# Side-chain changes in a minibinder against a Pseudomonas racemase

The target is an Asp/Glu/hydantoin racemase from Pseudomonas, or possibly one domain of it.

Target sequence: MLGIGEAAMHAASMLSVRYSILTSLPRSIHIIERNIHSYGLQRRCANIHAADIPVLELERDPAHYLRLRALGLQILRDDRSECLVMGCAGMSQWAQRLQEDLGVPVVDGVQVALKWVESLVQLRLGSSKSLSYAWPLGKVV

Starting binder sequence: SPALRYFLSLVRRLRRFLKRNVSGPEAERIIAELEESERRIERMIERYARDPDADPEIEEMLEEEGEIFPSHMARTVASNN

The two are predicted to dock like this:
């Protein structure tokens, strides 16, 4: 099974030698940290950060985006990272804007997971052996 | 909510893609799950428009780290053998 976090971390590992994760709430840091170790993707992850602003609050006030951007710049500098990963589903909506503003890849795990499912379907790679590794697809016609 | 509308658009895109590209009972089951997810998100958008603070389920979904799409899909496939 392919989660949005796992998809994003795989994509970031292909794009960079060093990436950082930015999520919305601090409580998620521990969860992301445990998950990255279970995926075996921690090697290229420099650090995991939280904005400490819930997604719904972030989208209500445009001034919060400026704080998010400033934090992204700080993270990239402090971690010396080449790529930023959005740590939760609700933050995916800002990935493209942050990428434009920060000048590095910013990975939207929801879109990566979607594209990988579409690619597996188009390549006719169905779920013959492993239900946990890829997003399960119906039989490819 | 822009986040909910974005998520709805991706679920719709996946449903339409699957409808065009796969067939059979397993695919039909997954498509039905996506249709139900679409209706659920549409209701969340409507509730959010009336009272942005009333529905903790919205916050939980948007803060989810891992398995929004895959959880629906994985559960369906796991139950299908």
């Amino acid at each position: 099974m392919l989660g949005i976090g796992e998809a994003a971390m795989h994509a970031a590992s292909m794009l960079s030698v060093r990436y950082s994760i930015l999520t919305s709430l601090p409580r998620s840091i521990h969860i992301i940290e445990r998950n990255i170790h279970s995926y075996g993707l921690q090697r290229r992850c420099a650090n995991i950060h939280a904005a400490d602003i819930p997604v719904l609050e972030l989208e209500r006030d445009p001034a919060h985006y400026l704080r998010l951007r400033a934090l992204g710049l700080q993270i990239l500098r402090d971690d010396r990272s080449e790529c930023l990963v959005m740590g939760c589903a609700g933050m995916s909506q800002w990935a493209q804007r942050l990428q434009e503003d920060l000048g590095v890849p910013v990975v939207d795990g929801v879109q990566v997971a979607l594209k990988w499912v579409e690619s597996l379907v188009q390549l006719r790679l169905g779920s013959s052996k492993s239900l946990s590794y890829a997003w399960p697809l119906g039989k490819v016609v | 909510s822009p986040a909910l509308r974005y998520f709805l658009s991706l679920v719709r895109r996946l449903r339409r893609f699957l409808k065009r590209n796969v067939s059979g009972p397993e695919a039909e089951r997954i498509i039905a799950e996506l249709e139900e997810s679409e209706r659920r998100i549409e209701r969340m958008i409507e509730r959010y428009a009336r009272d942005p603070d009333a529905d903790p389920e919205i916050e939980e979904m948007l803060e989810e780290e891992g398995e929004i799409f895959p959880s629906h899909m994985a559960r369906t496939v796991a139950s299908n053998n």

All structures and effects on binding are computed predictions, not measurements.

(1) Arg13→Asp/Leu62→Met/Glu63→Gln/Ala78→Lys. In the starting binder, the initial reference, Arg13 forms a salt bridge with target Glu118, Leu62 and Glu63 both rest on target Val55, and Ala78 has no stable contact. The mutant is predicted to associate less readily than the reference. No reliable pose emerges, but an aspartate facing Glu118 would plausibly turn attraction into repulsion.

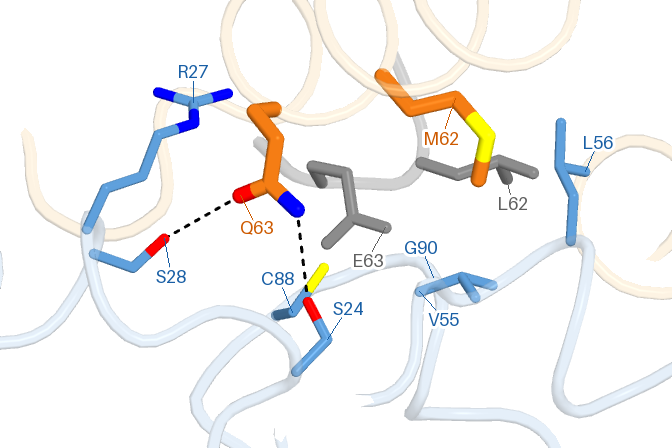
Binder changes Glu63→Gln and Leu62→Met (old side chains gray, new orange) beside target Ser24, Val55, Leu56 and Gly90 (blue). The close-ups each come from a single predicted structure, whose polar contacts are dashed; the discussion ignores those that don't recur across predictions.

(2) Tyr48→Ser/Glu64→Arg/Gly66→Glu/Met73→Leu. Binder Tyr48 touches target Leu56 and Arg60, Glu64 and Gly66 bond through their backbones to target Ala89 and Ile4, and Met73 meets target Trp135. Predicted binding holds steady. The pose shifts and none of the new residues keeps a contact, but binder Glu59 now engages target Pro54 and Val55, perhaps compensating.

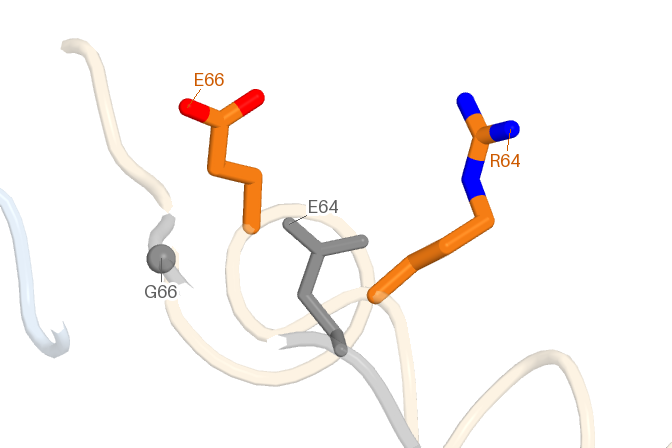
Gly66→Glu and Glu64→Arg, with the old binder overlaid on the new pose and no target residue near enough to draw.

(3) Ala3→Pro/Val22→Leu/Tyr48→His/Met73→Leu. The backbone of binder Ala3 bonds to target Glu59, Val22 grazes target Val121, and Tyr48 and Met73 start as before. The net result is unchanged predicted binding. In a shifted pose, Pro3 meets target Val55, Glu59 and Trp94, Leu22 target Val121, and Leu73 target Val117. Added nonpolar packing may offset lost hydrogen bonds.

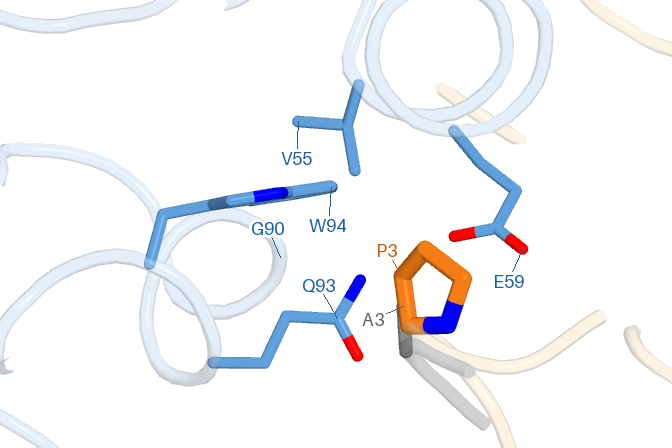
Ala3→Pro beside target Val55, Glu59 and Trp94.

(4) Pro2→Arg/Glu64→Phe/Pro70→Val/Ala74→Asp. Binder Pro2 rests on target Glu59, Glu64 bonds to the target Ala89 backbone, and Pro70 and Ala74 only skim the target. The mutant is expected to associate as readily as the reference. The pose moves, and Arg2 bonds to target Glu59 through its backbone. The other new side chains hardly engage, which may explain the indifference.

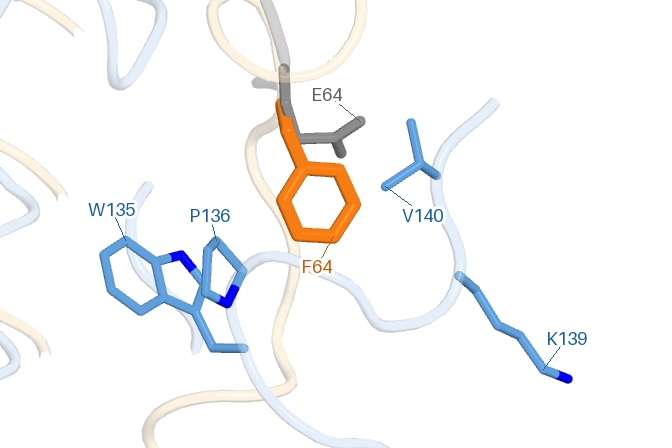
Glu64→Phe near target Trp135, Pro136, Lys139 and Val140.

(5) Leu10→Phe/Leu62→Ile/Phe69→Lys/Met73→Ile. Binder Leu10 covers target Val110 and Leu114, Leu62 covers target Val55, Leu56 and Gly90, Phe69 brushes target Val110, and Met73 meets target Trp135. Modelled binding stays level with the reference. Phe10 keeps both partners in a shifted pose, Ile62 keeps only Leu56, and Lys69 and Ile73 lie free. The contacts do not explain why these losses are tolerated.

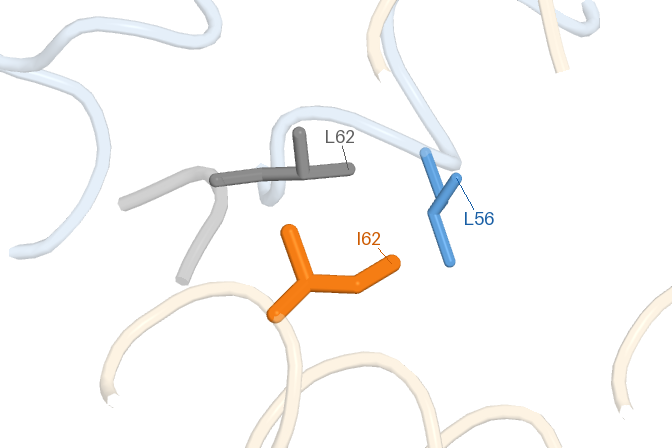
Leu62→Ile beside target Leu56, with the old binder overlaid on the new pose.

(6) Arg13→Leu/Phe17→Ile/Asn21→Ser/Leu62→Glu. Binder Arg13 pairs with target Glu118, Phe17 spans target Glu118, Val121 and Gln122, Asn21 grazes target Val121, and Leu62 lies against target Val55 and Leu56. The outcome is far poorer predicted binding, with no dependable pose. Removing a salt bridge and an aromatic ring while placing a charge against nonpolar residues could all contribute.

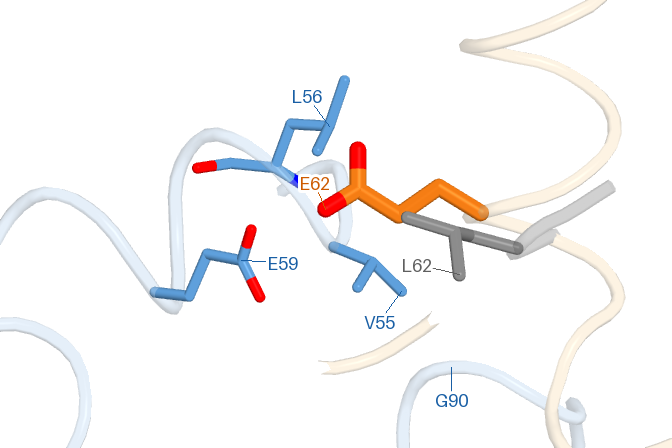
Leu62→Glu overlaid on the earlier pose, near target Val55, Leu56, Glu59 and Gly90.

(7) Tyr48→Ser/Met73→Leu. Binder Tyr48 rests on target Leu56 and hydrogen-bonds to target Arg60, while Met73 touches target Trp135. The mutant is predicted to associate about as readily as the reference. Both replacements make only glancing contact, but the pose shifts and binder Leu4 and Phe7 reach target Leu56 and Val110. Neither original side chain appears essential.

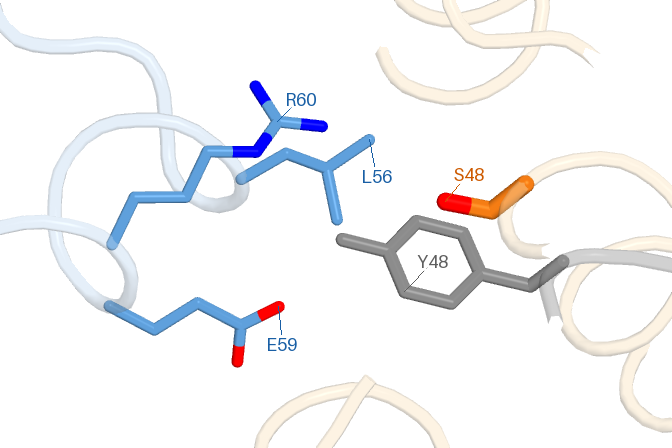
Tyr48→Ser near target Leu56, Glu59 and Arg60.

(8) Ala3→His/Leu62→Met/Glu64→Val/Met73→Trp. Binder Ala3, Leu62 and Glu64 make backbone hydrogen bonds to target Glu59, Gly90 and Ala89, and Met73 lies on target Trp135. Predicted binding deteriorates. The larger rings at 3 and 73 might crowd the interface, but without a trustworthy pose the cause remains open.

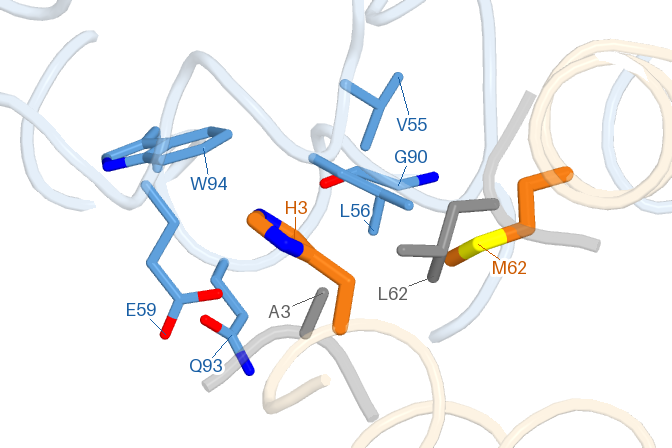
Leu62→Met and Ala3→His near target Val55, Leu56, Glu59 and Trp94.

(9) Leu10→Gln/Gly66→Glu/Met73→Leu/Ser79→Ala. Binder Leu10 sits on target Val110 and Leu114, Gly66 bonds to the target Ile4 backbone, Met73 touches target Trp135, and Ser79 is unengaged. The result is improved predicted binding, and this mutant becomes the reference. In a new pose, Gln10 retains both partners, Glu66 packs against target Ala89 and bonds to the target Gly90 backbone, and Leu73 settles on the nonpolar target residues Leu114 and Val117. Glu66 and Leu73 bring no gain in mutant 2, so the benefit probably depends on the combination.

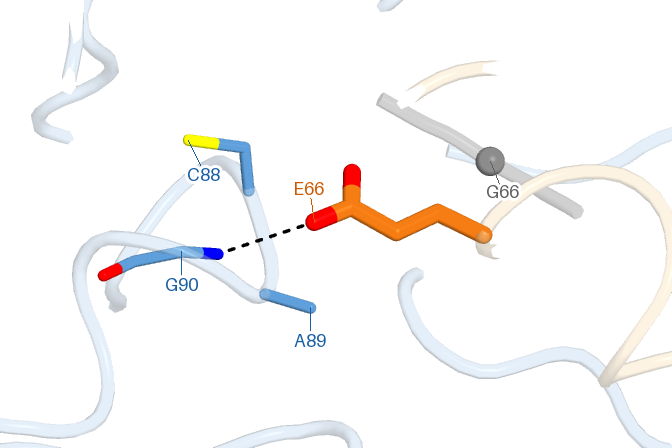
Gly66→Glu beside target Cys88, Ala89 and Gly90, with the old binder overlaid on the new pose.

(10) Phe7→Ile/Asn21→Asp. Binder Phe7 lies on target Ala89, and Asn21 skims target Val121 and Gln122. The mutant is expected to associate as readily as the new reference. The pose shifts, Ile7 keeps Ala89 and Asp21 disengages. A large aliphatic side chain seems adequate at position 7 here.

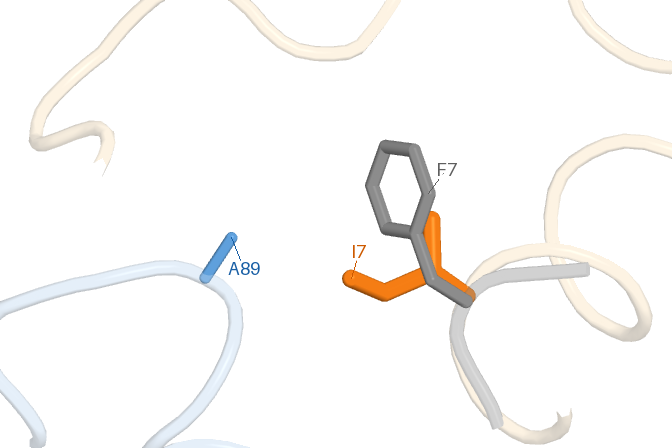
Phe7→Ile beside target Ala89.

(11) Pro2→Ala/Val22→Met/Leu62→Phe/Pro70→Ala. Binder Pro2 touches target Glu59, Val22 grazes target Val121, Leu62 now lacks a stable contact, and Pro70 rests on target Ile4. Predicted binding improves, making this the reference. Ala2, which has the amide hydrogen that proline lacks, bonds to target Glu59. Met22 reaches Val121, Phe62 lies against target Ala89 and Gly90, and Ala70 keeps Ile4. Small target residues plausibly leave room for the flat ring, though no change is tested alone.

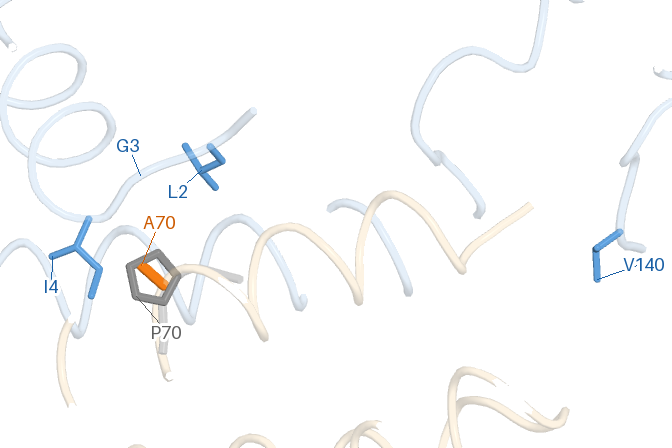
Pro70→Ala beside target Leu2, Gly3, Ile4 and Val140.

(12) Arg13→Lys/Phe17→Tyr/Phe69→Gln/Asn80→Asp. Binder Arg13 pairs with target Glu118, Phe17 spans target Glu118, Val121 and Gln122, Phe69 covers target Val110, and Asn80 bonds to the target Leu125 backbone. The net effect is much poorer predicted binding. Lys13 loses the salt bridge, Tyr17 loses Gln122, Gln69 moves to target Ile4, and Asp80 loses the hydrogen bond. Keeping the charge at 13 and the ring at 17 is not enough in this combination, suggesting that precise geometry matters.

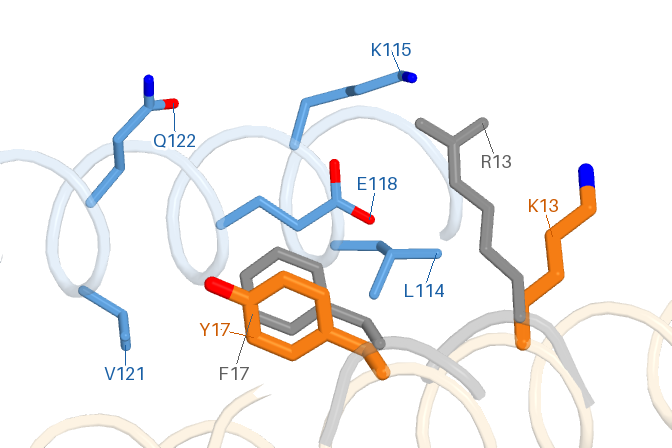
Phe17→Tyr and Arg13→Lys beside target Leu114, Lys115, Glu118, Val121 and Gln122.

(13) Leu14→Trp/Phe17→Met/Tyr48→Phe/Glu59→Pro. Binder Leu14 touches target Leu114, Phe17 spans target Glu118, Val121 and Gln122, Tyr48 bonds to target Leu56 and Arg60, and binder Glu59 bonds to the backbone of target Val55 and Leu56. The mutant is predicted to associate far less readily. Trp14 adds target Val117, but Met17 keeps only Glu118, Phe48 and Pro59 lose the hydrogen bonds, and binder Arg13 loses its salt bridge. Proline may also distort its helix.

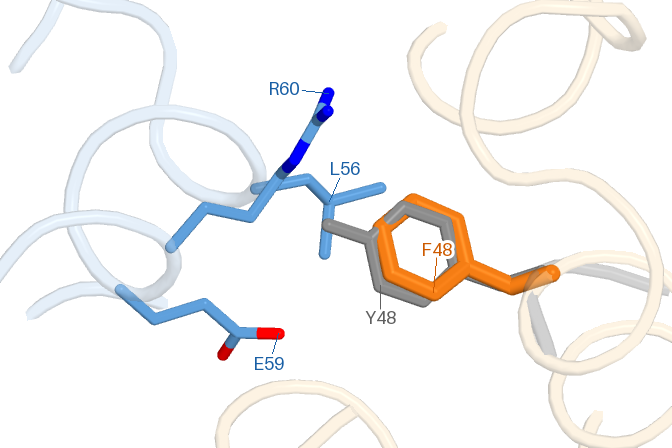
Tyr48→Phe beside target Leu56, Glu59 and Arg60.

(14) Ala3→Val/Arg13→His/Leu14→Ile/Asn81→Ser. Binder Ala3 fits against target Gly90, Arg13 pairs with target Glu118, Leu14 touches target Leu114, and Asn81 meets target Lys129. Modelled binding deteriorates versus the reference. Val3 moves toward target Val55 and Leu56, Ile14 keeps Leu114, and Ser81 bonds to the target Ser127 backbone. His13 offers Glu118 only a hydrogen bond, probably a poor substitute for the ion pair.

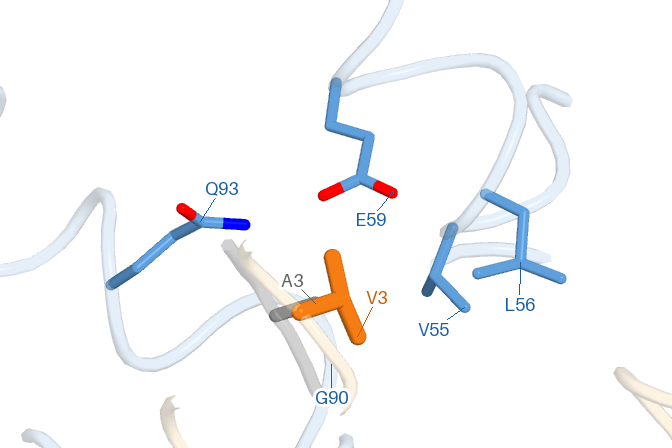
Ala3→Val beside target Val55, Leu56, Glu59 and Gly90.

(15) Ala3→Lys/Phe7→Val. Binder Ala3 contacts target Glu59 and Gly90, and Phe7 covers target Ala89 and Val110. The outcome is far poorer predicted binding. Lys3 keeps its backbone bond but lies against target Val55 and Leu56, while Val7 loses contact. Valine may be too short where isoleucine sufficed, and lysine may pay for burying its charge; the two effects cannot be separated.

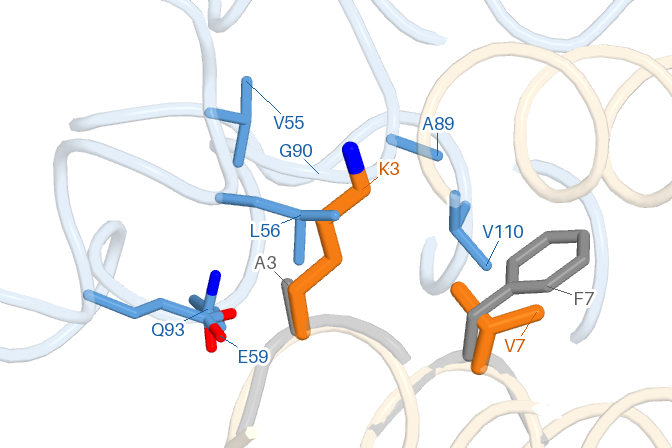
Ala3→Lys and Phe7→Val near target Val55, Leu56, Glu59, Ala89 and Val110.

(16) Phe17→Ile/Glu66→Asp/Ala70→Ile/Asn81→Asp. Binder Phe17 spans target Glu118, Val121 and Gln122, Glu66 packs on and bonds to target Ala89, Ala70 touches target Ile4, and Asn81 meets target Lys129. The mutant is expected to associate less readily. Ile70 adds target Val141 and Asp81 pairs with Lys129, but Ile17 keeps only Glu118 and the shorter Asp66 keeps only the hydrogen bond. The lost packing apparently outweighs the additions.

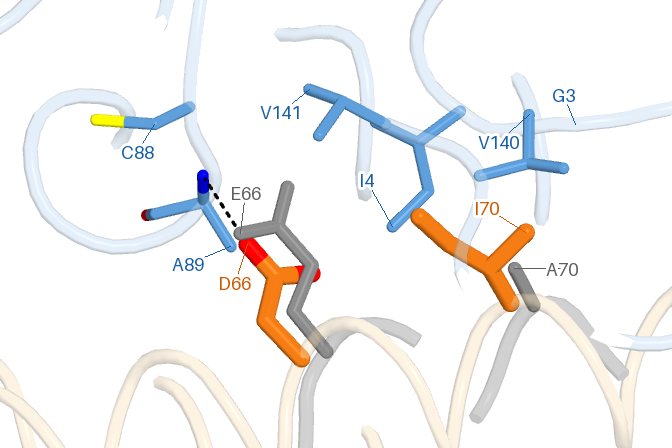
Glu66→Asp and Ala70→Ile beside target Ile4, Cys88, Ala89 and Val141.

(17) Tyr48→Ser/His72→Leu. Binder Tyr48 packs against and hydrogen-bonds to target Leu56 and Arg60, while His72 has no stable contact. Predicted binding improves, and the mutant becomes the reference. Ser48 only brushes Leu56 and Leu72 stays off the target, so the contacts do not account for the gain. Ser48 also appears in mutants 2 and 7 without benefit.

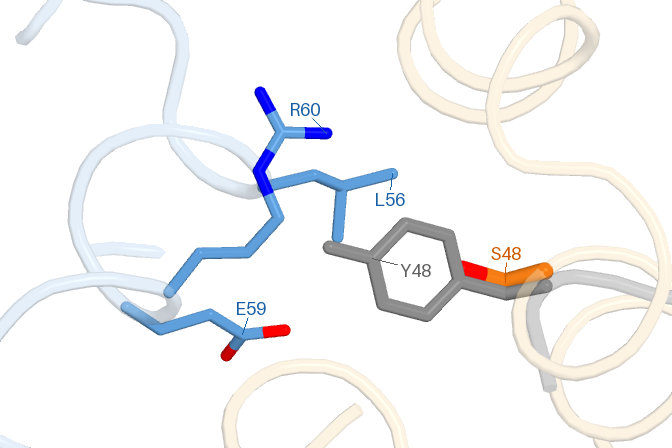
Tyr48→Ser near target Leu56, Glu59 and Arg60.

(18) Ser1→His/Tyr6→Asn/Glu59→Trp/Val77→Tyr. Binder Ser1 bonds to target Glu59, Tyr6 to target Asp108, binder Glu59 to the backbone of target Val55 and Leu56, and Val77 to the target Ser127 backbone. The result is much poorer predicted binding. His1 gains a bond to target Arg60, but Asn6 nearly leaves the surface, and Trp59 and Tyr77 pack without the former hydrogen bonds. Added bulk seems unable to replace these polar anchors.

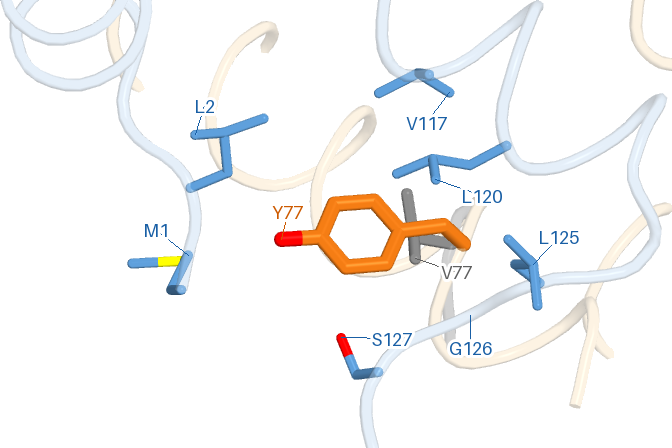
Val77→Tyr beside target Leu2, Val117, Leu120 and Ser127.

The best design is mutant 17, which also carries the changes of mutants 9 and 11 and is predicted to bind far better than the starting binder.

Final binder sequence: SAALRYFLSQVRRLRRFLKRNMSGPEAERIIAELEESERRIERMIERSARDPDADPEIEEMFEEEEEIFASLLARTVAANN

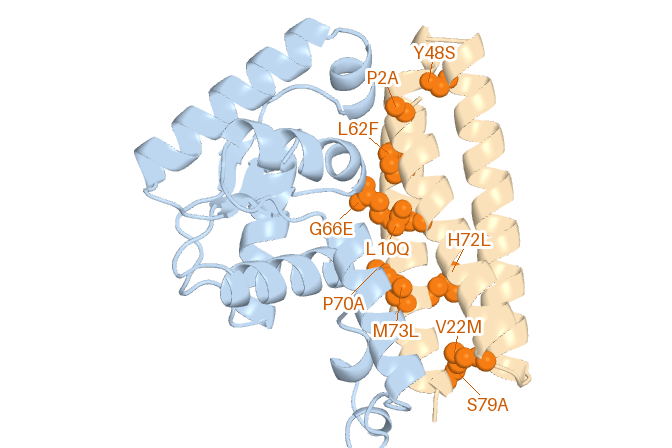
The final complex, with the target pale blue, the binder pale orange and side chains that differ from the start as orange spheres.

The predictions favor a binder that covers the target helix from Val110 to Gln122, using Gln10, Leu14, Leu73 and Val77 against its nonpolar face. They favor arginine at binder position 13, paired with target Glu118, and phenylalanine at 17, reaching target Val121 and Gln122. Every mutant replacing either fares worse, though always alongside other changes.

Around target Ala89 and Gly90, the favored binder has a small residue at 3, large nonpolar ones at 7 and 62, and glutamate at 66. Polar anchors complete the modelled interface: binder residues 1 to 3 bond to target Glu59, Tyr6 to target Asp108, and binder Glu59 to the backbone of target Val55 and Leu56. Binder Tyr48 is dispensable. The predictions argue against shrinking the side chains at 6, 7 or 17 too far, placing charge against target Val55 and Leu56 from positions 3 or 62, and trading the hydrogen bonds of binder Glu59 for nonpolar packing.